# A minibinder against a Caudoviricetes coil containing protein

The target was a coil containing protein from unclassified Caudoviricetes, or possibly one domain of it.

Target sequence: MQTTTWQQFYKSFLQVLETTPSYRLGQHFMNMFIYDTSEFTCDEVCKGLWNKTGDQAFTQCFEVINKYQWDVENLPLVNRSK

Starting binder sequence: SVLERQYRALDAAPLEDGADVVRREVASPEVEASPHITRAVFRALEEFERDPELRGLSERSQYEFLRSLLHKAVYYARRAQ

In silico complex, binder last:
């Protein structure tokens, strides 16, 4: 299982944002860590996160991290074979 | 709020001083972040200072990275009560 840190996650978000201004923090978080990103079937703690950015997304990302008892130094990357 | 004051302090500083501002603010008694979170922030600041990919981003993005570290520290301090 691969892991990353919050800082590496946020760095990668900023790198995409440099070329894609509409990219959202909540979208990036769910892409990297959450297997089920569907608004209809995702875990309740993730509801609405896909469309959020800024401080609201920051707070919800940490709520997800705490709900799943993840370590911000060892966030478990979701595996998506594409 | 504490986070809003810290953001203003960071925004008022030249970018070259930004890491030092974050270091000072995270170490502040009013934050009281856990040792694990504080060490993580200090490591991230060292990486920021020497990472050509981060330092090559726009100034706005570099400030955003630094702000994210303040947010993390304050968030986890509040949860520790």
């Amino acid at each position: 299982m691969q892991t990353t840190t919050w800082q590496q996650f946020y760095k990668s978000f900023l790198q995409v944002l440099e070329t894609t201004p509409s990219y959202r923090l909540g979208q990036h978080f769910m892409n990297m860590f959450i297997y089920d990103t569907s608004e209809f079937t995702c875990d309740e703690v993730c509801k609405g996160l896909w469309n959020k950015t800024g401080d609201q997304a920051f707070t919800q990302c940490f709520e997800v991290i705490n709900k799943y008892q993840w370590d911000v130094e060892n966030l478990p990357l979701v595996n998506r074979s594409k | 709020s504490v986070l809003e004051r810290q953001y203003r302090a960071l925004d008022a500083a030249p970018l070259e001083d930004g890491a030092d501002v974050v270091r000072r603010e995270v170490a502040s008694p009013e934050v009281e972040a856990s040792p694990h979170i504080t060490r993580a922030v200090f490591r991230a600041l060292e990486e920021f200072e020497r990472d050509p990919e981060l330092r090559g981003l726009s100034e706005r993005s570099q400030y955003e990275f630094l702000r994210s570290l303040l947010h993390k520290a304050v968030y986890y301090a509040r949860r520790a009560q």

All structures and outcomes below were predicted by computation and, however plausible, have not been verified by measurement.

## The helical face from Q7 to N66

The first variant was H36F+F65Q. In the starting design, which served as the initial reference, H36 hydrogen-bonded to target D71, and F65, in binder helix 5, lay against target Q7 and L14. The pair was predicted to be severely damaging. No reliable binding arrangement emerged. Losing a hydrogen bond and an aromatic cover for a leucine could both have contributed.

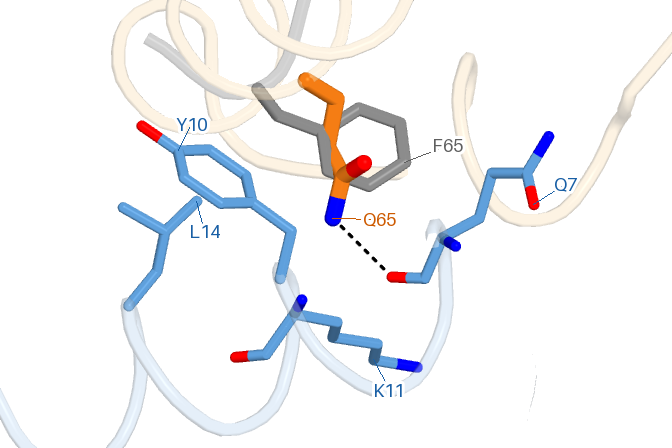
F65Q beside target Q7, Y10, K11 and L14, with the old side chain gray, the new one orange and the target residues blue. The close-ups each come from a single predicted structure, whose polar contacts are dashed; the text goes by what most predictions agree on, which may be fewer bonds.

E53M+R79L replaced E53 of helix 4, which formed a salt bridge with target K11, and R79 of helix 5, which rested on target N66. This variant was inferior by the score. M53 touched target K11 and Q15 but offered no charge to the lysine, while L79 scarcely reached target N66. The missing salt bridge was a plausible cause.

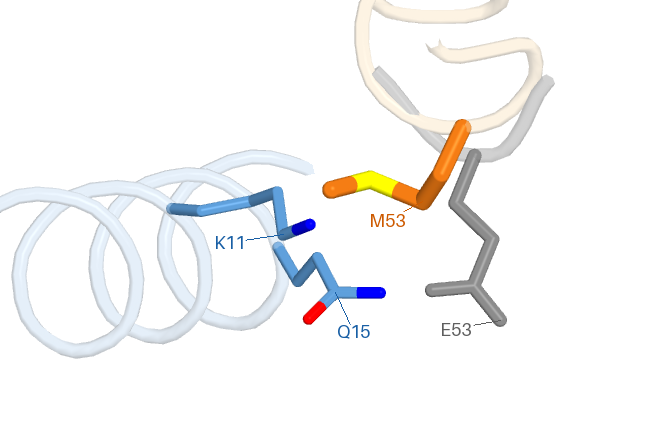
E53M with target K11 and Q15.

In A40R+S68L, two small residues grew: A40 of helix 3, next to target E73, and S68 of helix 5, against target Y10 and F58. The result was far inferior to the reference by the score. R40 formed salt bridges with target D71 and E73, and L68 added target W6 to its neighbors. However, binder K72, Y75 and Y76 lost their packing against target F62, E63 and V72, respectively, suggesting that the added bulk disturbed the fit nearby.

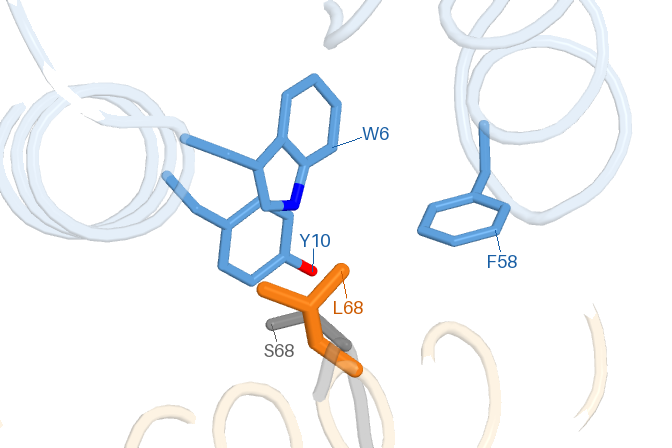
S68L among target W6, Y10 and F58.

L57Y+Y75H altered a loop leucine lying on target Q15 and E18, and a helix 5 tyrosine that covered target F62 and E63 and hydrogen-bonded to E63 and N66. It was predicted to be highly damaging. Y57 reached target L14 as well, but binder S58 lost its backbone hydrogen bond to target E18. H75 kept only target F62, probably being too short to replace the tyrosine's hydroxyl.

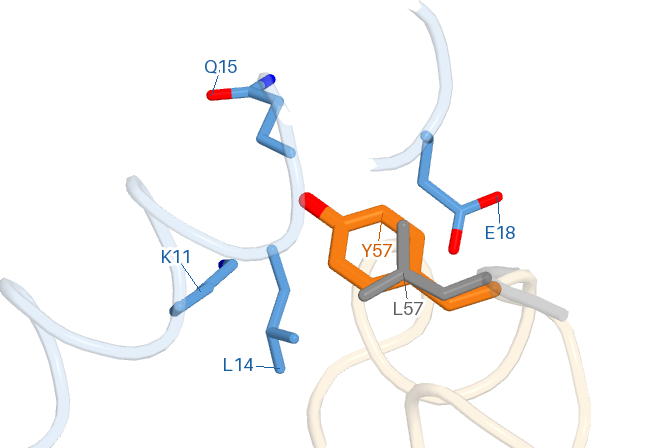
L57Y with target K11, L14, Q15 and E18.

R79H, made alone, shortened the arginine that rested on target N66. It was predicted to be tolerated, without benefit, and the reference stayed unchanged. H79 made no lasting contact, so this position appeared to contribute little. By inference, E53M had been the likelier liability in E53M+R79L.

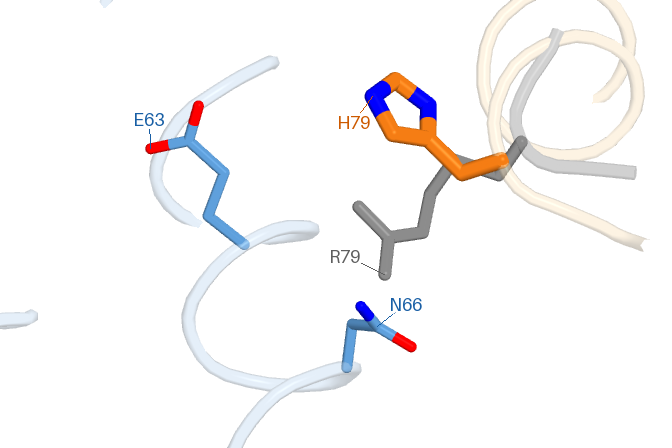
R79H near target E63 and N66.

## Around Y10, K11 and E18

F42D+E64S changed F42 of helix 3, which had no stable target contact, and E64 of helix 5, which only grazed target Y10 and L14. Superior by the score, this variant became the reference. S64 hydrogen-bonded to target Y10, binder L57 gained contact with target L14, and D42 remained unengaged. A small neutral residue may have suited this largely nonpolar patch better than a carboxylate, although neither mutation was tested alone.

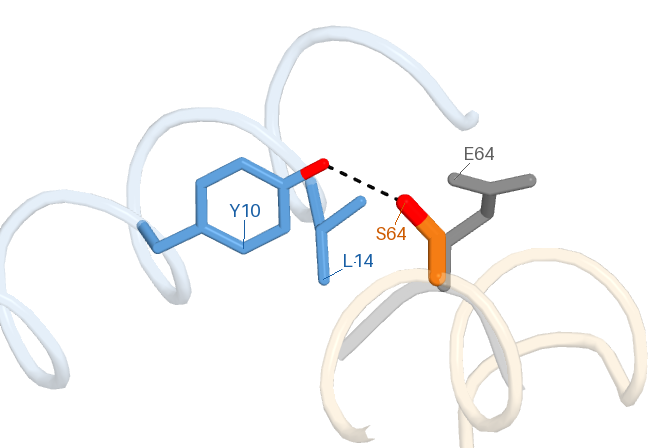
E64S with target Y10 and L14.

Next came A44L+E53K. A44 of helix 3 sat against target Q7, and E53 paired with target K11. The combination was predicted to be strongly damaging. The binder shifted, leaving L44 and K53 only brushing target Q7 and Q15, respectively, and helix 5 lost contacts with target D55 and F62. Charge reversal beside the lysine and crowding at position 44 were both reasonable explanations.

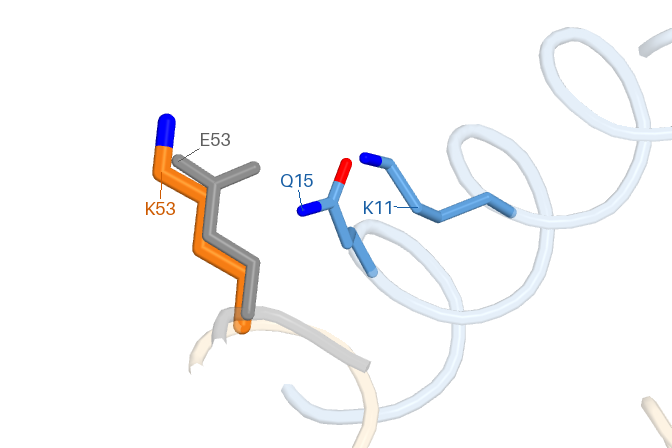
E53K with target K11 and Q15.

D51P replaced the loop aspartate that also formed a salt bridge with target K11. By the score it was greatly inferior, and the binder could no longer be placed with confidence. Proline both removes the charge and restricts the backbone, so the ion pair, the loop's shape or both may have mattered.

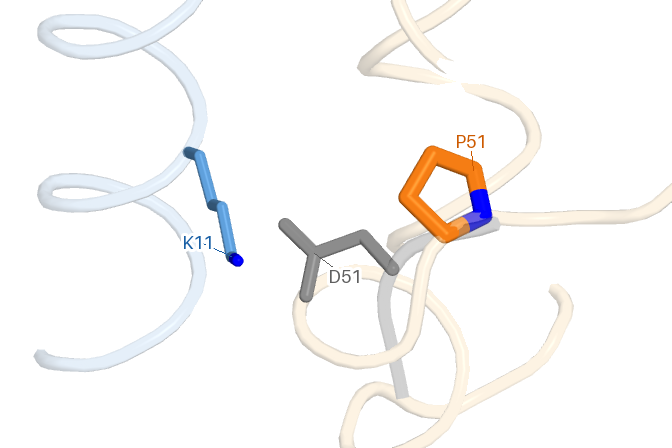
D51P beside target K11.

S58L+Y76F removed hydroxyls at opposite ends of the interface. The loop residue S58 hydrogen-bonded to target E18 through both backbone and side chain, while Y76 of helix 5 lay on target F62 and V72. This variant was predicted to be very damaging and gave no dependable model of the complex. Leucine cannot replace serine's side-chain bond, which made it a suspect, but a cost from Y76F could not be excluded.

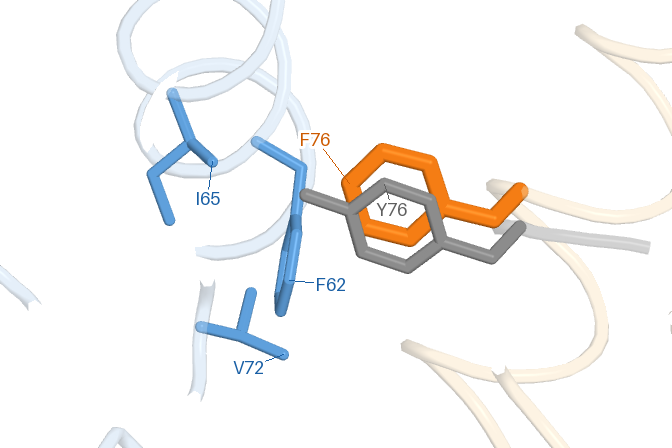
Y76F with target F62, I65 and V72.

L57D+S64L exchanged the leucine spanning target L14, Q15 and E18 and the serine bonded to target Y10. It proved far inferior by the score. L64 touched target L14 and binder R67 gained a salt bridge to target D55, but D57 placed a negative charge close to target E18. Repulsion in place of nonpolar packing probably contributed to the loss.

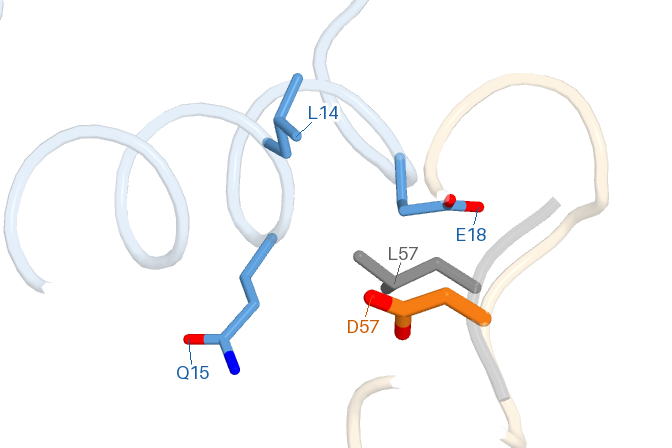
L57D with target L14, Q15 and E18.

## The periphery and the aromatic patch

E32R reversed the charge of a binder loop residue that made no persistent contact with the target. The mutation was predicted to be advantageous and was carried into the reference. R32 made no such contact either, so the interface contacts did not explain the gain.

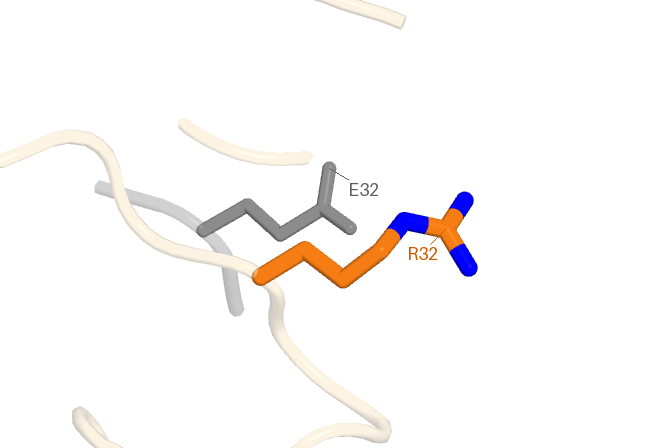
E32R, with no target residue close enough to be drawn.

S58F+Y76E replaced the serine that held target E18 and the tyrosine that, in this reference, lay on target F62 and hydrogen-bonded to N66. The variant was predicted to be severely damaging. F58 did not engage the target, and binder S61 also lost its bond to target E18. E76 touched target V72 but brought its charge near target E73. The loss of hydrogen bonds at one end and repulsion at the other may both have counted.

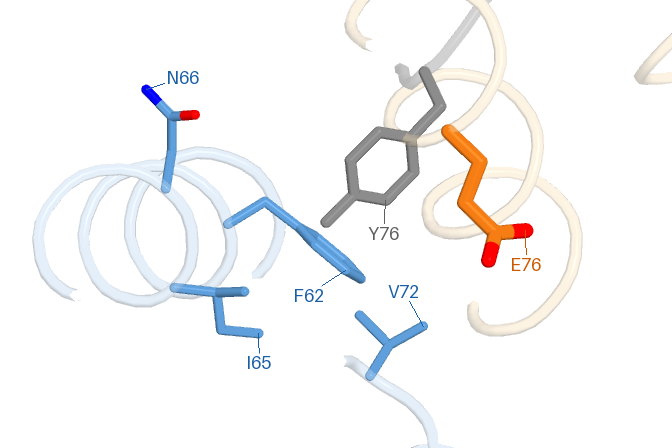
Y76E with target F62, I65, N66 and V72.

S68N+K72M changed successive turns of helix 5, where S68 met target Y10 and F58, and K72 lay across target W6, F58 and F62. The pair was superior by the score and became the new reference. N68 kept the serine's neighbors and added a hydrogen bond to target W6, while M72 nestled against target W6, F62 and V72. Binder H36, A40 and R43 also recovered their starting contacts with target D71 and E73. An amide partner for the tryptophan and an uncharged chain among the rings both made chemical sense, though their contributions were not separated.

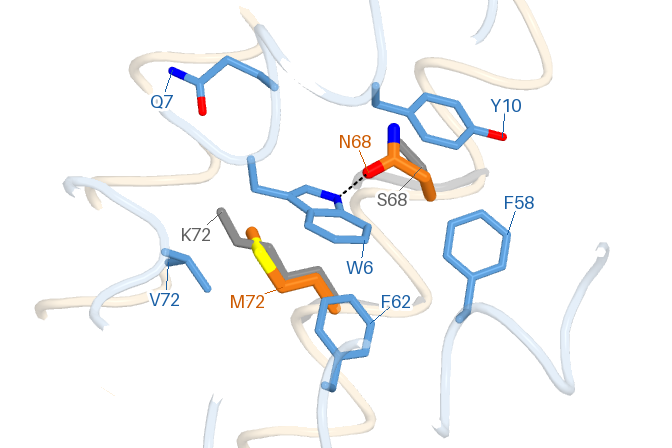
S68N+K72M with target W6, Q7, Y10, F58, F62 and V72.

## Along the target helix from Q7 to E18

S61M replaced a helix 5 serine that touched target L14 and hydrogen-bonded to E18. It was level with the reference by the score and was not retained. M61 lay along target L14, L17 and E18, while binder L57 lost target L14 and binder M72 lost target W6. The new packing may have roughly repaid these losses and the missing hydrogen bond.

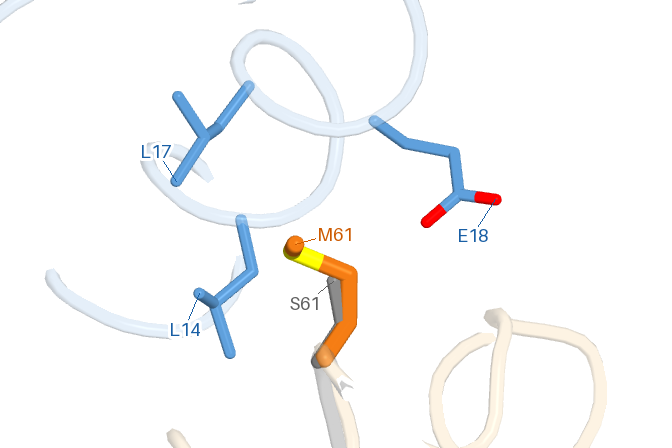
S61M with target L14, L17 and E18.

E47T+S64I altered E47 of helix 3, hydrogen-bonded to target Q8, and S64, hydrogen-bonded to target Y10. The changes were predicted to be tolerated, and the reference stood. T47 fell out of contact, whereas I64 leaned on target Y10 and L14. Neither hydrogen bond therefore seemed essential, and L57D looked the more probable burden in L57D+S64L.

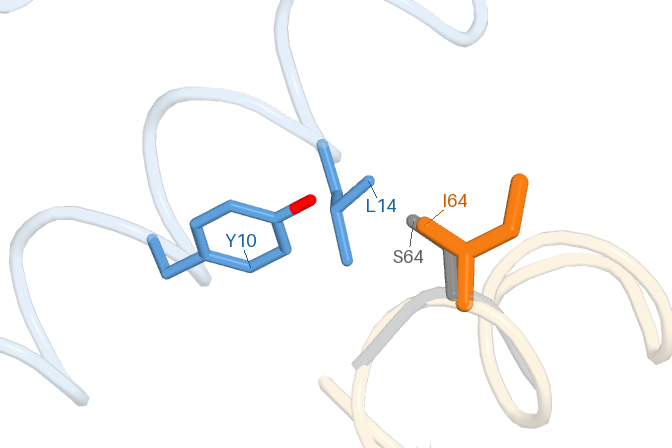
S64I with target Y10 and L14.

E47K+S58M replaced the binder's hydrogen-bonding partners for target Q8 and E18 at those two positions. By the score, the variant was far inferior. The binder moved: K47 formed a salt bridge with target E73, M58 lay on target Y10, and binder H36 and A40 lost target D71 and E73. The new charge may have favored another placement once the serine's hold was gone.

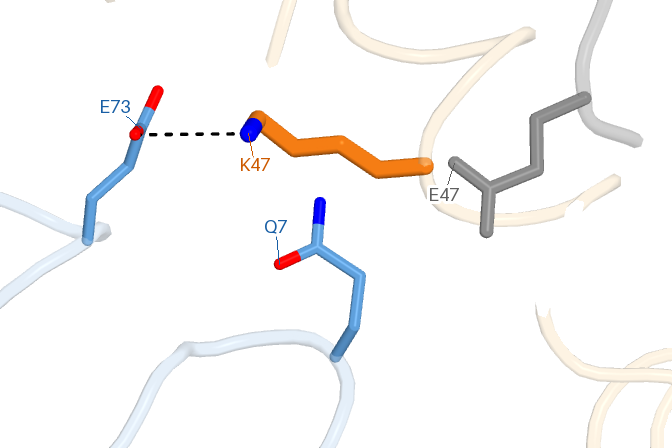
E47K with target Q7 and E73, the old binder laid onto the new pose.

## The interface as a whole

The best design carried E32R+F42D+E64S+S68N+K72M. It was far superior to the start by the score, and its interface was predicted with confidence.

Final binder sequence: SVLERQYRALDAAPLEDGADVVRREVASPEVRASPHITRAVDRALEEFERDPELRGLSERSQYSFLRNLLHMAVYYARRAQ

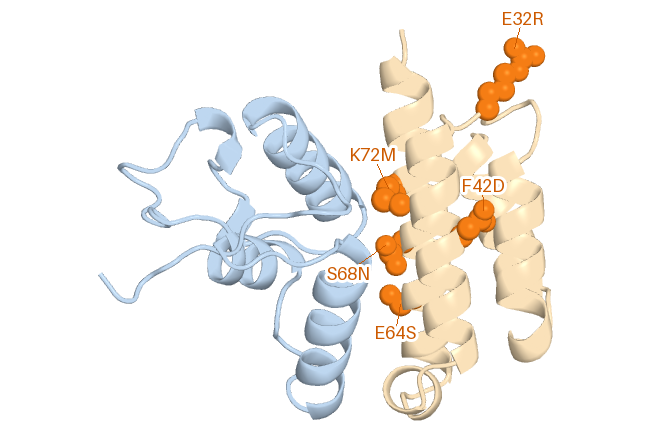
The final complex, with the target pale blue, the binder pale orange and the side chains that differ from the start as orange spheres.

The predictions favored a binder that covered the target's aromatic and leucine side chains while satisfying the charges beside them. Target K11 was best served by acidic residues at binder positions 51 and 53. Target E18 was best met by a leucine at 57 and a hydrogen-bonding serine at 58; every replacement of S58 fared much worse, although each came with another mutation.

Along binder helix 5, the favored set was aromatic F65 on target L14, polar N68 beside target W6, nonpolar M72 against target F62, and tyrosines at 75 and 76, with Y75 bonding to target E63 and N66. On helix 3, the best design kept H36 and R43 facing target D71 and E73, and small alanines at 40 and 44. Most of these preferences rested on paired mutations. Binder positions 47, 61, 64 and 79 allowed some latitude, and arginine at 32 helped without a direct contact.

The predictions argued against like charges near target K11, E18 or E73, proline at binder position 51, and bulky replacements at 40, 44 or 58. Added contacts alone were a poor guide when existing ones were lost in exchange.